The target is a fibronectin type-III domain-containing protein from Percomorphaceae.

Target sequence: MEKDSLAASQKQPPKNKPHNLTVVAMEGCHSFIILDWARPLKDDMVSYMVHSASYDDVLNNRWSSGHAIGTHLPLENLKPNSYYFKVQAKNVFGLGPISETLTYVTES

Starting nanobody, numbered sequentially along the chain: EVKLVESGGGLVQPGGSLRLSCAASGRTFNVLVLGWYRQTPGKQRDLVAGIQTAGIPAYGDSVKGRFTISRDNTKNTVYLQMNSLKPEDTAVYYCAAIEDNGEEVPPIWYWGQGTQVTVSS

Modelled complex:
Amino acid sequence: MEKDSLAASQKQPPKNKPHNLTVVAMEGCHSFIILDWARPLKDDMVSYMVHSASYDDVLNNRWSSGHAIGTHLPLENLKPNSYYFKVQAKNVFGLGPISETLTYVTES
Amino acid sequence: EVKLVESGGGLVQPGGSLRLSCAASGRTFNVLVLGWYRQTPGKQRDLVAGIQTAGIPAYGDSVKGRFTISRDNTKNTVYLQMNSLKPEDTAVYYCAAIEDNGEEVPPIWYWGQGTQVTVSS
């Protein structure tokens, strides 16, 4: 009985986009960052799809996607480039709205 | 939606120069990159040059040092200065806009109608 009403409230993809997408740069490792974001409001049981592209990837229509369970993702071995990141929440019913695009320019 | 209008193509001798222009209009504030691509019959469109909103250019290997992309932010116009033209530069040149409206992956591409550049004696 109780489980039917809980399952009914989650019969659709996430409704809200992740917010506050930012980069945390790690001192001492110039090609390493942590991508971090805020959980979307009212969507507590979600994972995330993280979409990324370098400037060269954008110019050649080559976007990559990865999965994250928490609200951060370590990224290693970045080359000197501009990078673009987007995140969207995911549940068993599908994908929610995509965050605004974060632009990150590596330091040389 | 983004509308692109190219101009400046034509016939030129080897070693010559041309300047292409592309005026962008419509919902341009979400455009991530403006660029030039070229296509010869039977081949895919190849990157010639792109320019980010921040003004950072990128070039295809075959045009580095000969072509220069620039942007006039007041006119929403991008230019391609083509110097030291060679017969292998003969192609239809397309202006492209890559829109990132935050709703799609991959982003939406808009194309102009193309302008013919012919390098021949």
């Amino acid at each position: 009985m109780e489980k039917d009403s809980l399952a009914a409230s989650q019969k659709q993809p996430p409704k809200n986009k992740p917010h506050n997408l930012t980069v945390v740069a790690m001192e001492g490792c110039h090609s390493f960052i942590i991508l971090d974001w805020a959980r979307p409001l009212k969507d507590d049981m979600v994972s995330y799809m993280v979409h990324s592209a370098s400037y060269d990837d954008v110019l050649n229509n080559r976007w990559s996607s990865g999965h994250a369970i928490g609200t951060h993702l370590p990224l290693e071995n970045l080359k000197p480039n501009s990078y673009y990141f987007k995140v969207q929440a995911k549940n068993v019913f599908g994908l929610g709205p995509i965050s605004e695009t974060l632009t990150y320019v590596t330091e040389s | 939606e983004v509308k692109l209008v190219e101009s400046g193509g034509g016939l030129v001798q080897p070693g010559g120069s041309l300047r292409l222009s592309c005026a962008a209009s419509g919902r341009t504030f979400n455009v991530l990159v403006l660029g030039w691509y070229r296509q010869t019959p039977g081949k895919q469109r190849d990157l010639v040059a792109g320019i980010q909103t921040a003004g950072i250019p990128a070039y295809g290997d075959s045009v580095k040092g000969r072509f220069t992309i620039s942007r006039d932010n007041t006119k929403n116009t991008v230019y391609l200065q083509m110097n030291s033209l060679k017969p292998e530069d003969t192609a239809v040149y397309y202006c492209a806009a890559i829109e990132d409206n935050g709703e799609e992956v991959p982003p939406i591409w808009y194309w102009g109608q193309g302008t013919q550049v012919t390098v021949s004696s």

All structures and changes in binding described here come from computation, not experiment.

## Design 1: G50Y+G102V

In the starting nanobody, Gly50 in CDR2 hydrogen-bonds through its backbone to target Tyr55, and Gly102 in CDR3 grazes target Lys86, Ile98 and Ser99. With tyrosine and valine in their places, predicted binding is much weaker, and the start remains the working design. No reliable binding mode emerges. One of the glycine sites may lack room for its new side chain, but the pair does not show which.

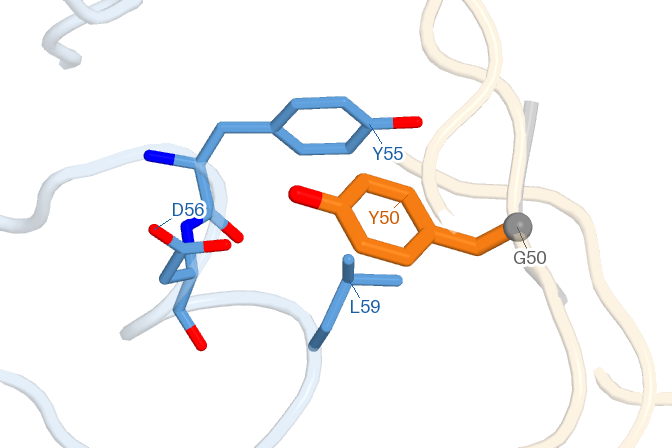
G50Y overlaid on the earlier pose, with the old residue in gray, the new side chain in orange, and target Tyr55, Asp56 and Leu59 in blue. Here and below, any dashes link polar atoms that lie close in one sampled model; the text counts only contacts that most of the models share.

## Design 2: V105K

Binder Val105 in CDR3 rests against target His51, Trp63 and Lys86. Lysine here weakens predicted binding sharply and is dropped. The complex cannot be modelled with confidence, plausibly because a long, positive side chain suits neither a compact aromatic patch nor the like charge of target Lys86.

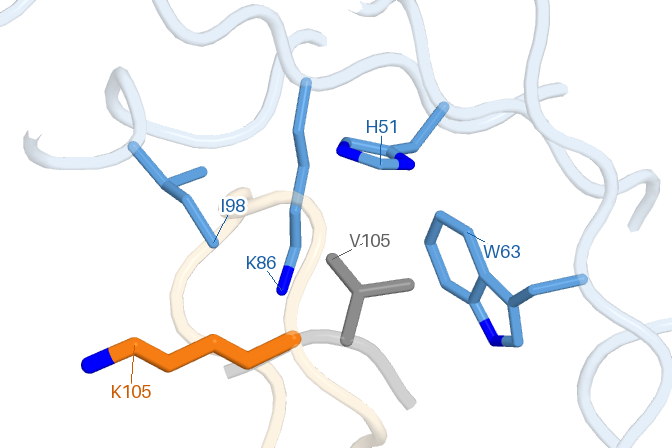
V105K overlaid on the earlier pose, with target His51, Trp63, Lys86 and Ile98.

## Design 3: G50L+I51V

The CDR2 neighbors Gly50 and Ile51 both make backbone hydrogen bonds to target Tyr55. Predicted binding is far weaker with leucine and valine, so neither is kept. The binder's placement becomes uncertain. Crowding at position 50 would fit both this result and design 1, although neither isolates it.

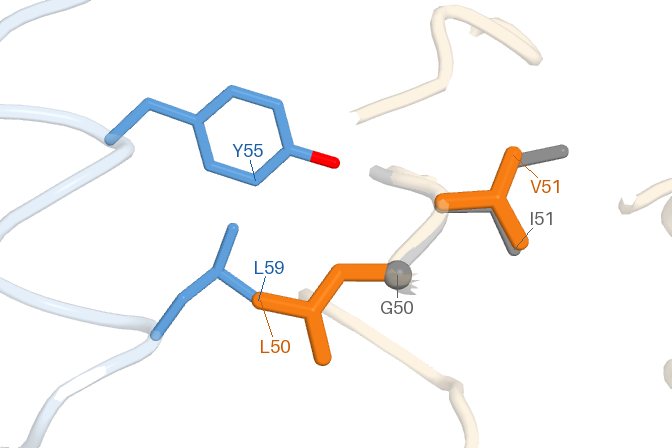
G50L+I51V overlaid on the earlier pose, beside target Tyr55 and Leu59.

## Design 4: L32T

Leu32 in CDR1 lies against target Val58 and Tyr84. The smaller, more polar threonine leaves predicted binding about the same and is not adopted. Thr32 has no consistent partner, and binder Val33 and Ile51 lose their contacts with target Tyr55. These interactions appear to contribute little.

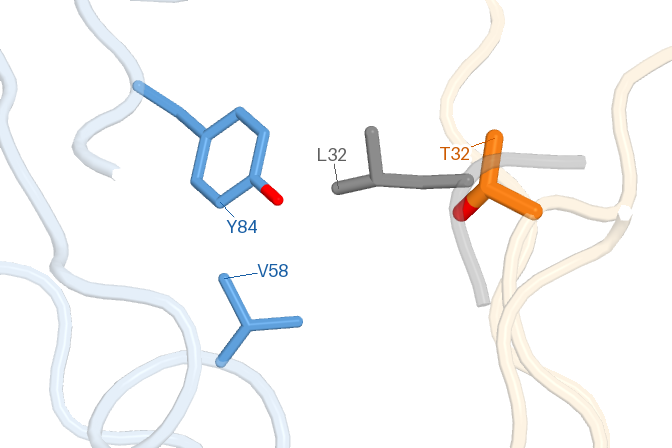
L32T with target Val58 and Tyr84.

## Design 5: W109F

Trp109 in CDR3 contacts target Leu59 and Asn61 and hydrogen-bonds to the latter. Predicted binding is essentially unchanged with phenylalanine, and the working design keeps tryptophan. Phe109 touches only Asn61 and has no ring nitrogen to donate a hydrogen bond. Binder Pro106 now meets target Trp63, which may offset the losses.

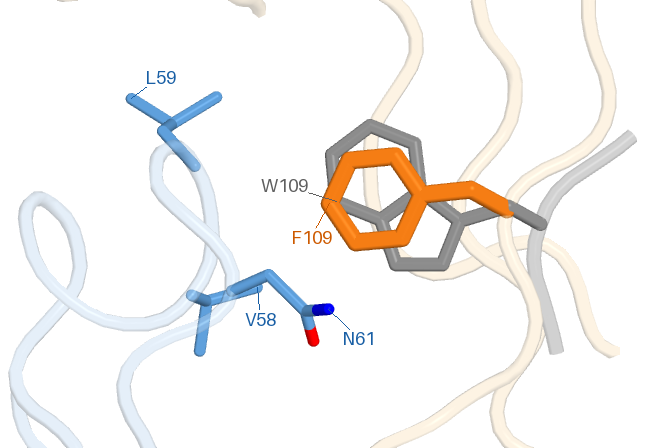
W109F with target Val58, Leu59 and Asn61.

## Design 6: A54L

Ala54 in CDR2 has no lasting contact with the target. Swapping it for leucine makes no appreciable difference to predicted binding, and alanine stays. Leu54 also finds no partner, so its added hydrophobic surface probably goes unused.

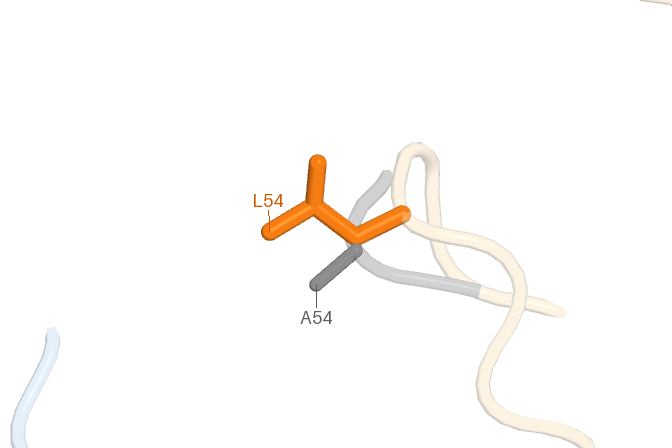
A54L, with no target residue near enough to be drawn.

## Design 7: G102L

Gly102 in CDR3, in fleeting contact with target Lys86, Ile98 and Ser99, becomes leucine. Predicted binding is stronger, and this becomes the working design.

Leu102 itself only brushes target Ile98. However, binder Asn101 and Val105 gain backbone hydrogen bonds to target Lys86, while binder Trp109 loses contact with target Leu59. Replacing a flexible glycine may settle the loop in a shape that presents its backbone to the lysine. The tolerance for a side chain here also points toward G50Y as the problem in design 1, though valine need not behave like leucine.

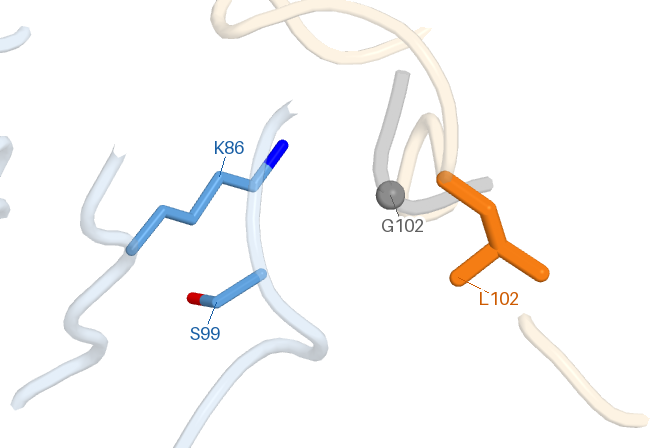
G102L with target Lys86 and Ser99.

## Design 8: D100S

Asp100 in CDR3 forms a salt bridge with target Lys86 and both touches and hydrogen-bonds to target Thr101. Serine gives much weaker predicted binding and is rejected. The model yields no dependable pose. A short, neutral hydroxyl probably cannot replace the reach and charge of the carboxylate.

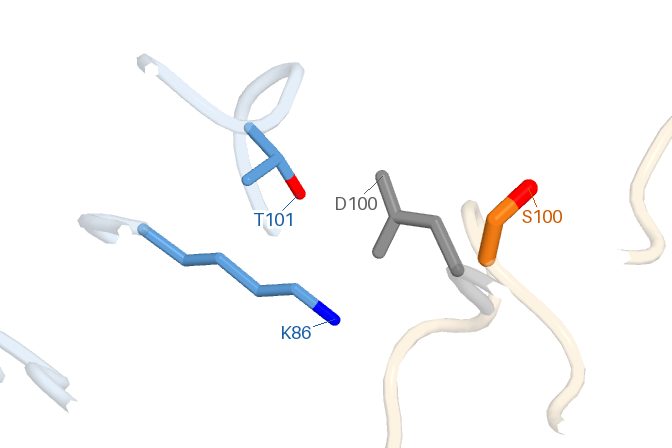
D100S with target Lys86 and Thr101.

## Design 9: F29S+W109F

Phe29 in CDR1 has no regular target partner, while Trp109 in CDR3 touches and hydrogen-bonds to target Asn61. Together, serine and phenylalanine strengthen predicted binding, and both join G102L in the working design.

Ser29 stays off the interface, and Phe109 contacts Asn61 without the hydrogen bond, so the contacts do not explain the gain. W109F alone was neutral in design 5, which hints at a role for F29S, but that comparison lacked Leu102.

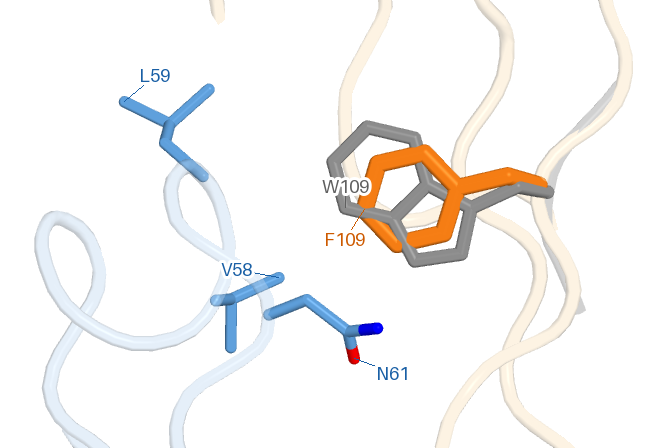
W109F beside target Val58, Leu59 and Asn61.

## Design 10: V33Y+P57L

Val33 in CDR1 sits against target Tyr55 and Leu59, and Pro57 in CDR2 just reaches Tyr55. The pair of swaps makes predicted binding far weaker and is discarded. No trustworthy arrangement of the complex is found. Tyrosine may be too bulky at position 33, losing proline may reshape CDR2, or both.

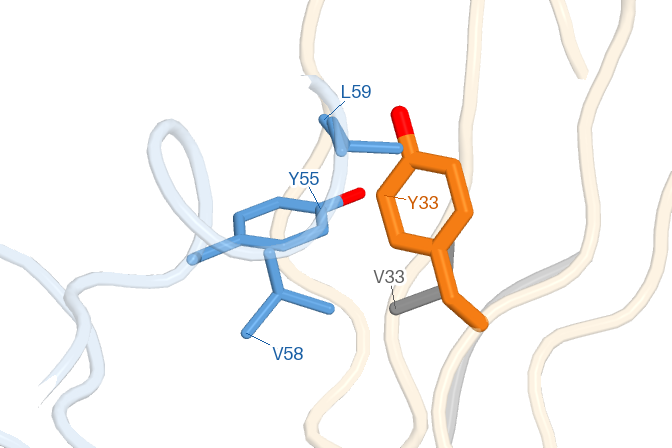
V33Y overlaid on the earlier pose, with target Tyr55, Val58 and Leu59.

## Design 11: Q52F

Gln52 in CDR2 lies against target Tyr55, bonds to it through the backbone, and hydrogen-bonds to target Ser82 and Tyr84. With phenylalanine, predicted binding weakens greatly, so glutamine stays. The pose is unresolved. A likely cause is that the bulky, nonpolar ring cannot supply the amide's hydrogen bonds.

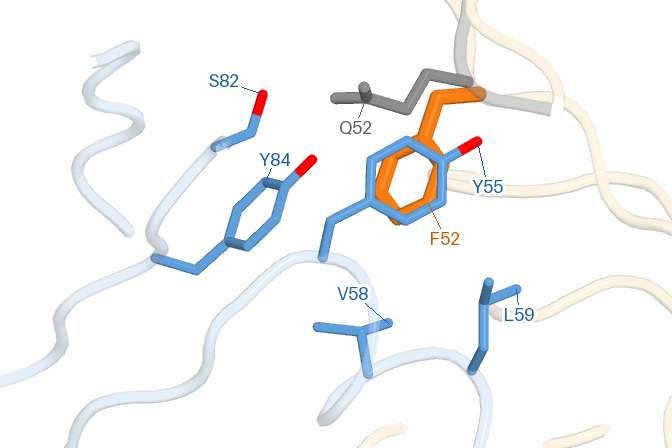
Q52F with target Tyr55, Val58, Leu59, Ser82 and Tyr84.

## Design 12: P57Y

Binder Pro57, in marginal contact with target Tyr55, is swapped on its own for tyrosine. The result is much weaker predicted binding, and proline is retained. Tyr57 makes the same faint contact, and binder Ile56 gains one with target Val105, neither of which accounts for the loss. Proline's rigid backbone may support the shape of CDR2, which would also fit design 10.

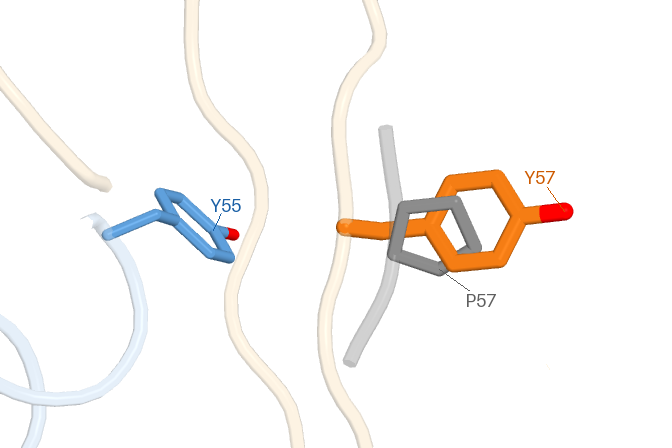
P57Y with target Tyr55.

## Design 13: Q52N+P107L

Binder Gln52 engages target Tyr55, Ser82 and Tyr84, while Pro107 in CDR3 leans on target Trp63. Predicted binding is stronger with asparagine and leucine, and both enter the working design.

Asn52 preserves glutamine's interactions with a shorter amide. Leu107 keeps Trp63, reaches target Val58 and forms a backbone hydrogen bond to target Asn61. Elsewhere, binder Leu32 trades target Tyr84 for Thr101, binder Ile56 meets target Val105, and binder Asp100 bonds to the backbone of Thr101. Binder Ile51 and Ile98 lose their contacts with target Tyr55 and Val58, respectively. Leucine offers more hydrophobic reach and a backbone NH that proline lacks, a plausible source of the gain, but neither swap is tested alone.

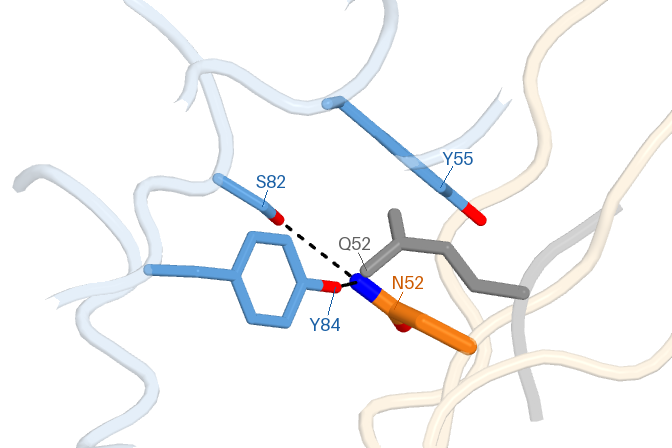
Q52N with target Tyr55, Ser82 and Tyr84.

## Design 14: G50F+E104I

Gly50 in CDR2 and Glu104 in CDR3 make backbone hydrogen bonds to target Tyr55 and Lys86, respectively. Introducing phenylalanine and isoleucine leaves predicted binding far weaker, and the working design stands.

Phe50 keeps its backbone bond and adds contact with target Leu59, but Ile104 only skims Lys86. Binder Asp100 regains a salt bridge to Lys86 that the working design lacks, binder Ile98 returns to target Val58, and the backbone of binder Val105 bonds to target Trp63. Meanwhile, target Thr101 loses its packing with binder Leu32 and Asp100 and its backbone bond to the latter. Those losses and the lost bond at position 104 may outweigh the gains, and either swap could be responsible.

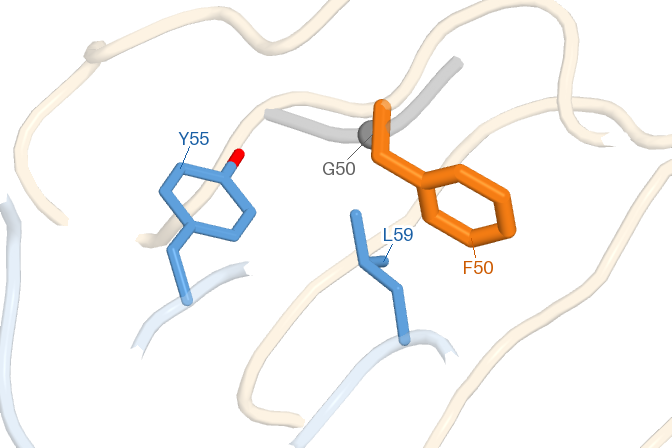
G50F with target Tyr55 and Leu59.

## Design 15: D100R

Binder Asp100 now sits against target Thr101, hydrogen-bonding to both its side chain and its backbone. Reversing the charge with arginine weakens predicted binding severely, and the swap is not kept. The binder cannot be placed reliably. Arginine is probably too long for these bonds and may be repelled by target Lys86. Together with design 8, this suggests a need for a short, acidic side chain.

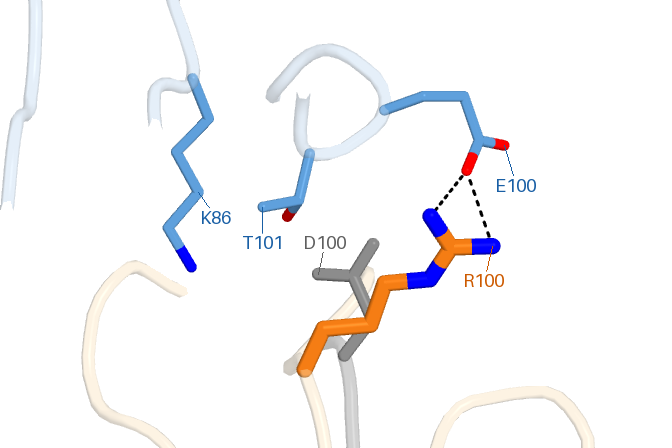
D100R with target Lys86, Glu100 and Thr101.

## Design 16: G50R+F109P

Binder Gly50 bonds through its backbone to target Tyr55, and binder Phe109 rests on target Asn61. Predicted binding is much weaker with arginine and proline, and neither is carried forward.

The binder shifts on the target. Arg50 lies against Tyr55 and forms a salt bridge with target Glu107, while Pro109 contacts target Val58 and Leu59. Framework Tyr37 and Leu47 both release Leu59, with Tyr37 moving to target Tyr55 and Asp56, and binder Leu32 moves from target Thr101 to Tyr84. The new contacts apparently do not repay the disruption of the earlier fit, though the effects of the two swaps cannot be separated.

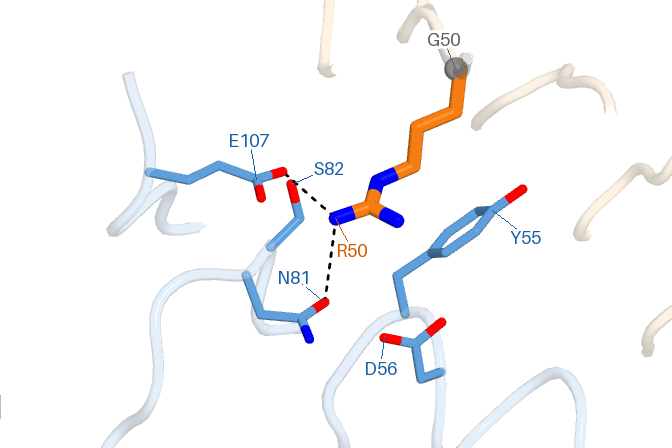
G50R with the old binder overlaid on the new pose, showing target Tyr55, Asp56, Asn81, Ser82 and Glu107.

## The final design

Design 13 is the best overall, carrying F29S+Q52N+G102L+P107L+W109F. Its predicted binding is much stronger than that of the start, and its interface is modelled with confidence.

Final sequence: EVKLVESGGGLVQPGGSLRLSCAASGRTSNVLVLGWYRQTPGKQRDLVAGINTAGIPAYGDSVKGRFTISRDNTKNTVYLQMNSLKPEDTAVYYCAAIEDNLEEVPLIFYWGQGTQVTVSS

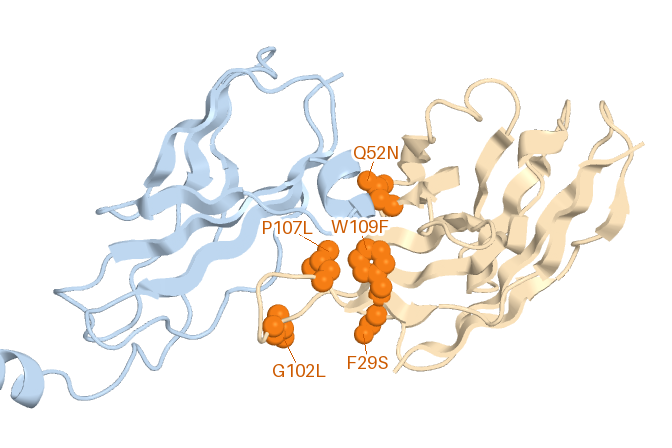
The whole final complex, with the target in pale blue, the binder in pale orange, and the side chains that differ from the start as orange spheres.

## What the predictions favor

Around target Tyr55 and Leu59, the predictions favor a close fit with compact binder residues. Gly50, Asn52 and Ile56 hold Tyr55 through backbone hydrogen bonds, Val33 and Ala58 flank it, and framework Tyr37 and Leu47 engage Leu59. Binder position 52 suits an amide that can bond to target Ser82 and Tyr84. Binder Pro57 is best kept despite its slight contact, as is Gly50: every replacement there accompanies much weaker predicted binding, though always alongside a second swap.

In CDR3, the predictions favor aspartate at 100 against target Thr101, and a loop that offers the backbones of Asn101, Glu104 and Val105 to target Lys86. Leucine is preferred to glycine at binder position 102, where it contacts target Glu100 in the final model. Hydrophobic binder Val105 and Leu107 cover the patch formed by target His51, Val58 and Trp63, and an aromatic ring at 109 suits target Asn61.

Binder positions 29, 32 and 54 tolerate the swaps tried. The predictions argue against positive charge at 100 or 105, serine at 100, an aromatic ring in place of the amide at 52, loss of proline at 57, and probably added bulk at 50 or 33.